Side-chain choices for a minibinder against NikE

A glutamate, ending a mostly hydrophobic strand, marks this site on NikE, the nickel transport ATP-binding protein of Enterobacteriaceae. A 63-residue minibinder pairs two strands with the target's strands and lays a helix alongside. All structures and binding effects here are computed, not measured.

The target sequence: MNLLSATGVSHDYPHHGRVLHAIHLAIAPGETVALLGRSGCGKSTLARMLVGLETPQHGDIAWRGTPLTALKGEAIGAFRRDIQLVFQDAFSAVNPRKTVREIVSEPLRHLLCLSREARARRVEEMLLAVDLAPSLLDKRPAQLSGGQLQRVCLARALAVRPQLLILDEAVSKSRSAAAGGDYRPAEASAGAV

The starting binder, the initial lead: ELLIRRFHPGVEERPTLRQLRVIVALILEAVREFAEIAREYEDEDGRIHIMRRPIRDPAEVLQ

Trial 1 makes I55N in a binder loop, where isoleucine rests on target G30, E31 and T32. Is the mutation predicted to hurt or help binding? It helps greatly, and this variant becomes the current lead. Asparagine keeps the backbone bond to G30 and adds hydrogen bonds to T32's side chain and backbone, suggesting that this strand edge suits a polar partner.

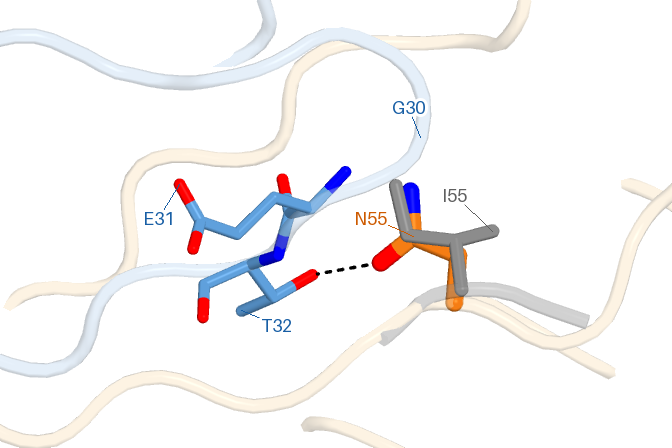
I55N beside target G30, E31 and T32, with the old side chain gray, the new one orange and target residues blue. Dashes in these pictures mark polar contacts in a single prediction; the text follows the consensus of the predictions, so the two can differ.

Trial 2 combines the strand mutations E1H and I50L. The glutamate touches target L36 and pairs its backbone with target E169; the isoleucine grazes target V33 and L35. Is predicted binding better, worse or tied? Far worse, so the lead stands. Histidine leans on E169 and leucine on V33 and L35, while binder N55 loses its hold on target G30. Neither mutation can be blamed alone.

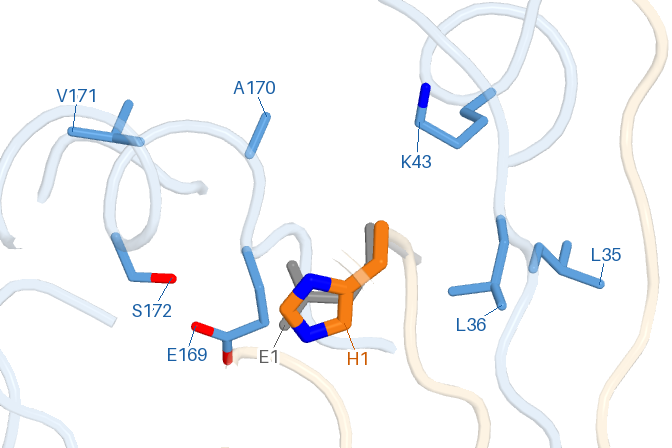
E1H near target L36, K43 and E169.

Trial 3 pairs R6A with H8P. The binder's strand arginine hydrogen-bonds to the backbone of target M1 and I27, and its loop histidine touches target G30. What binding is expected? Likely comparable to the lead, which stays. Alanine loses those bonds but keeps the backbone pairing, which may be what matters here, and proline still meets G30.

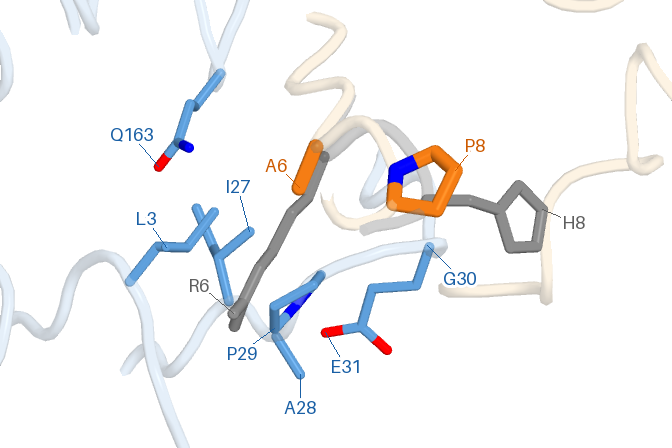
R6A and H8P near target I27, P29 and G30.

Trial 4 makes Q19H at a binder helix position with no lasting target contact. Which is predicted to bind more tightly, variant or lead? Neither, so glutamine stays. Histidine also finds no steady partner, which probably explains the tie.

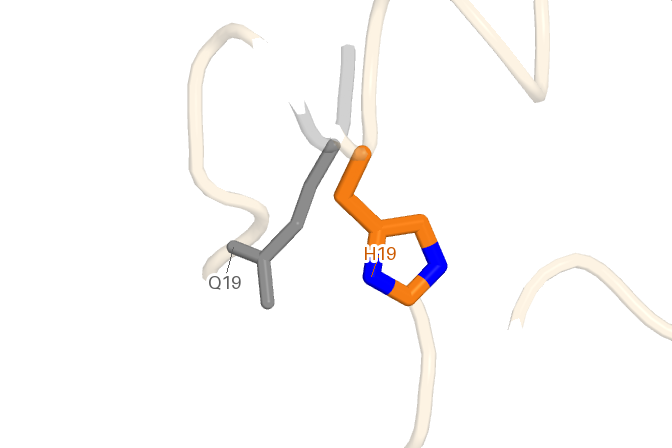
Q19H, with no target residue near enough to draw.

Trial 5 makes D43E in a binder loop, where aspartate forms a salt bridge with target R38. Is this a worse binder? No, modelled binding is about the same, and the lead is kept. Glutamate preserves the bridge, so either length of acid seems to serve.

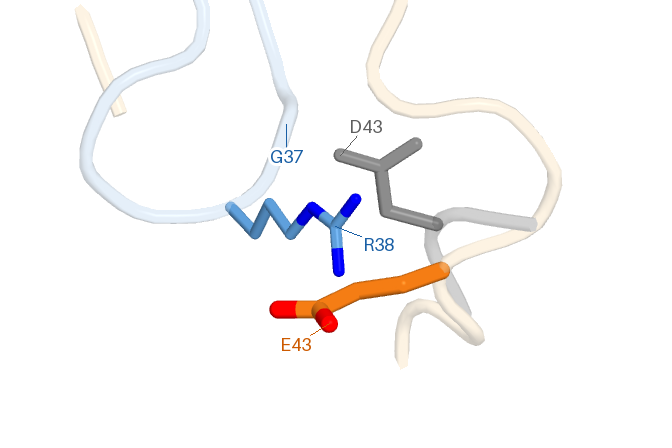
D43E beside target G37 and R38.

Trial 6 makes M51L in the binder's second strand, where methionine touches target L36 and pairs its backbone with target A34. Is the variant predicted to bind less well than the lead? No, comparable binding is expected, and methionine stays. Leucine, similarly hydrophobic, makes the same contacts.

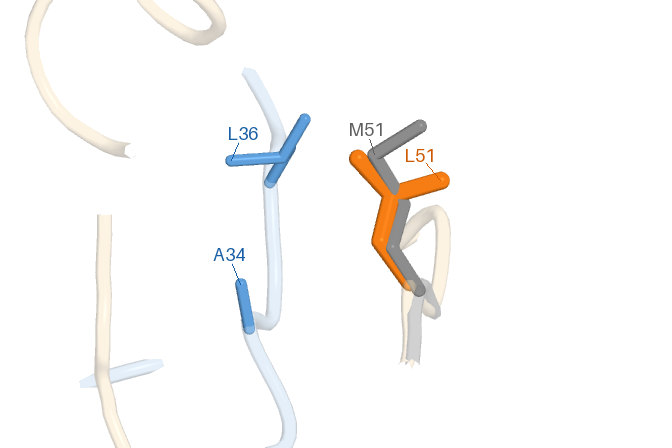
M51L beside target A34 and L36.

Trial 7 combines E1M and A35K. Binder E1 lies by target L36 and E169, while the helix alanine only brushes target S172. Does the pair hurt or help predicted binding? It helps, and both mutations join the lead. Methionine lies against L36 and E169; lysine forms a salt bridge with E169 and a hydrogen bond to the backbone of target A170. Removing an acid and adding a base plausibly suits E169, though their shares cannot be separated.

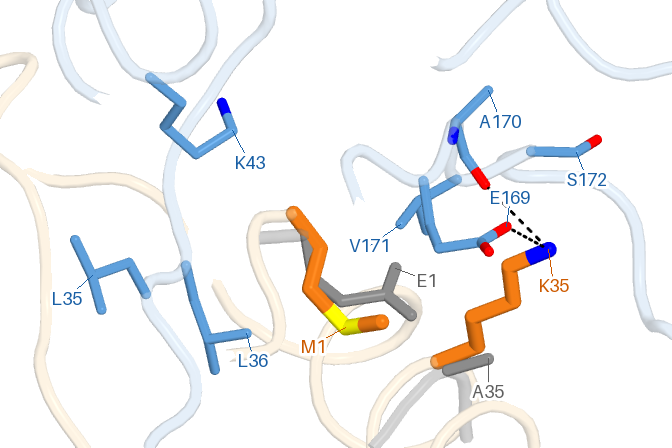
E1M and A35K near target L36, E169, A170 and S172.

Trial 8 makes M1Y, replacing the methionine that rests on target L36 and E169. Is the prediction better, worse or a tie? Far worse, so methionine remains. Tyrosine touches the same residues, but binder K35 loses its salt bridge to E169. A rigid ring may crowd this corner, which would also fit the histidine variant of trial 2.

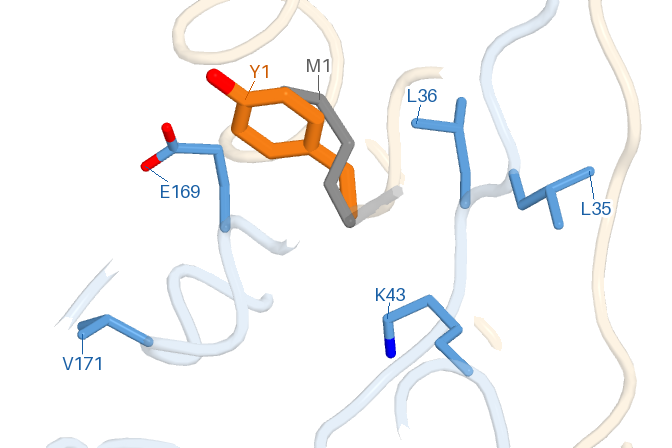
M1Y near target L36, E169 and V171.

Trial 9 makes V31F in the binder helix, where valine touches target E169. How is binding expected to compare with the current lead? Likely impaired, so valine stays. The ring reaches target L167 as well, but binder K35 and A38 lose contacts along target E169 to V171, as if the bulk displaces the helix.

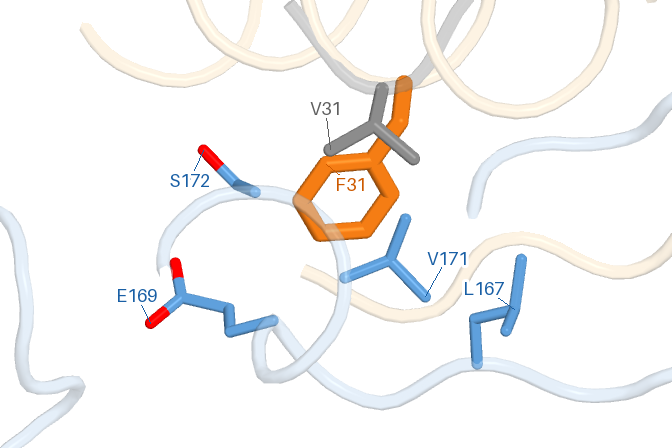
V31F near target L167, E169 and V171.

Trial 10 makes R52M in the binder's second strand. Arginine forms a salt bridge with target E31, bonds to the backbone of target A26 and rests on target V33. Which is modelled to bind more tightly? The current lead, which is retained. Methionine keeps only the V33 contact, and the missing polar bonds are the likely cost.

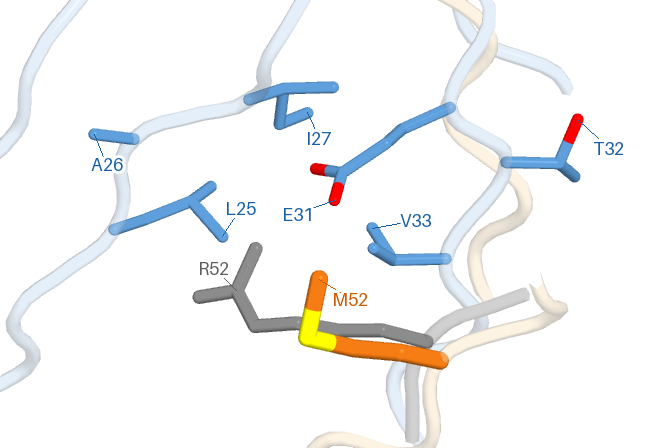
R52M near target A26, E31 and V33.

Trial 11 makes V24F in the binder helix, where valine nestles against target A129 and V130. Is this a worse binder than the lead? Yes, far worse by prediction, and it is set aside. Phenylalanine trades A129 for target R151, and binder V31, K35 and N55 each lose a contact. The space probably fits only a compact side chain.

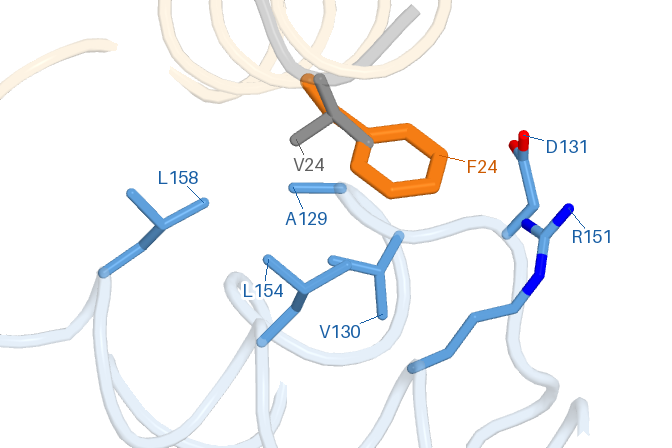
V24F near target A129, V130 and R151.

Trial 12 makes P54Y in the binder's second strand, where proline skims target G30 and E31. Is the variant expected to bind less well than the lead? No, similar binding is predicted, and the lead is unchanged. Tyrosine settles against E31, apparently to little effect.

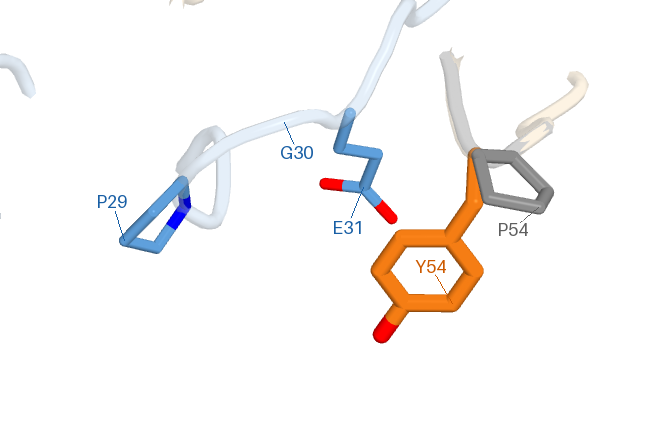
P54Y beside target P29, G30 and E31.

Trial 13 makes E12W in a binder loop, where glutamate has no stable target partner. Does it hurt or help computed binding? It helps, and tryptophan enters the lead. It lies against target L158, R161 and P162 and hydrogen-bonds to the P162 backbone. The large ring likely covers a patch that glutamate leaves unused.

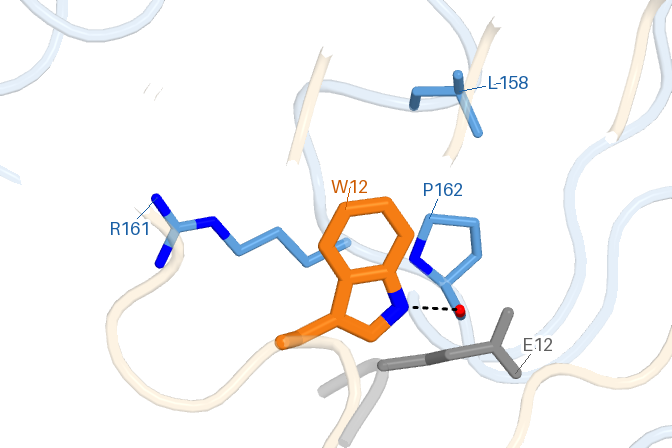
E12W near target L158, R161 and P162, with the old binder laid onto the new pose.

Trial 14 makes R52I, replacing the arginine that engages target A26, E31 and V33. Is predicted binding better, worse or tied? Worse, so arginine stays. Isoleucine touches E31 but offers neither salt bridge nor side-chain hydrogen bond. As with methionine, hydrophobic contact seems a poor substitute.

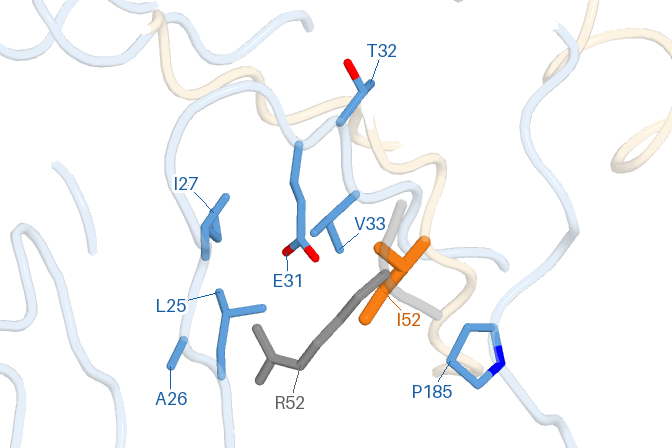
R52I near target A26, E31 and V33.

Trial 15 combines L2F and Y41E. The binder's strand leucine sits among target L35, K43, A47, I166 and D168, and its loop tyrosine rests on target L36. What binding is expected? Likely comparable to the lead, so neither is kept. Phenylalanine exchanges I166 for target S44, while glutamate hardly reaches L36. Both may be neutral, or their effects may cancel.

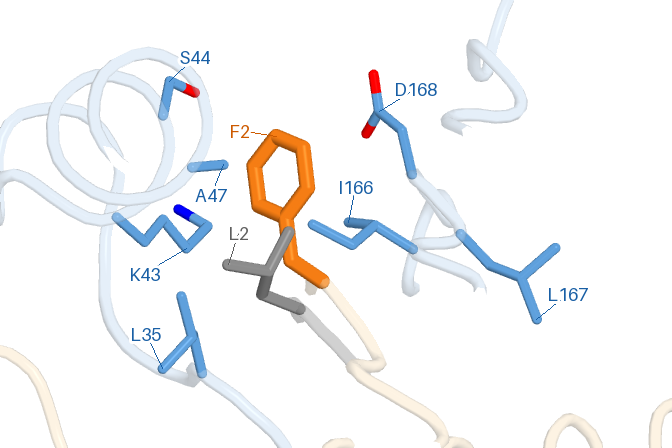
L2F among target L35, K43, S44, A47, I166 and D168.

The best design overall carries E1M, E12W, A35K and I55N, and is predicted to bind far better than the start.

Its sequence: MLLIRRFHPGVWERPTLRQLRVIVALILEAVREFKEIAREYEDEDGRIHIMRRPNRDPAEVLQ

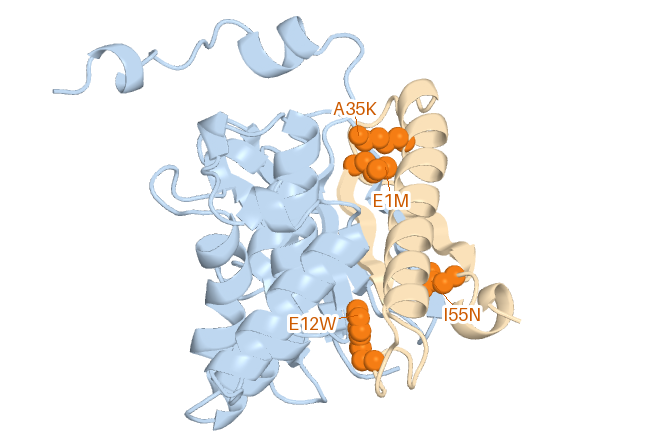
The final complex, with the target pale blue, the binder pale orange and side chains that differ from the start as orange spheres.

The predictions favor a binder whose strands, at positions 1 to 6 and 49 to 53, pair with the target's backbone, supported by hydrophobic side chains at 2 to 4 and along the helix. Near target E169, they favor a flexible methionine at binder position 1 together with lysine at 35. They also favor tryptophan at 12 against target L158, R161 and P162, arginine at 52 facing target E31, and asparagine at 55 bonding to target T32.

They disfavor a ring at binder position 1, phenylalanine in place of the compact valines at 24 and 31, and hydrophobic replacements at 52. The swaps tried at binder positions 19, 43, 51 and 54 make little predicted difference.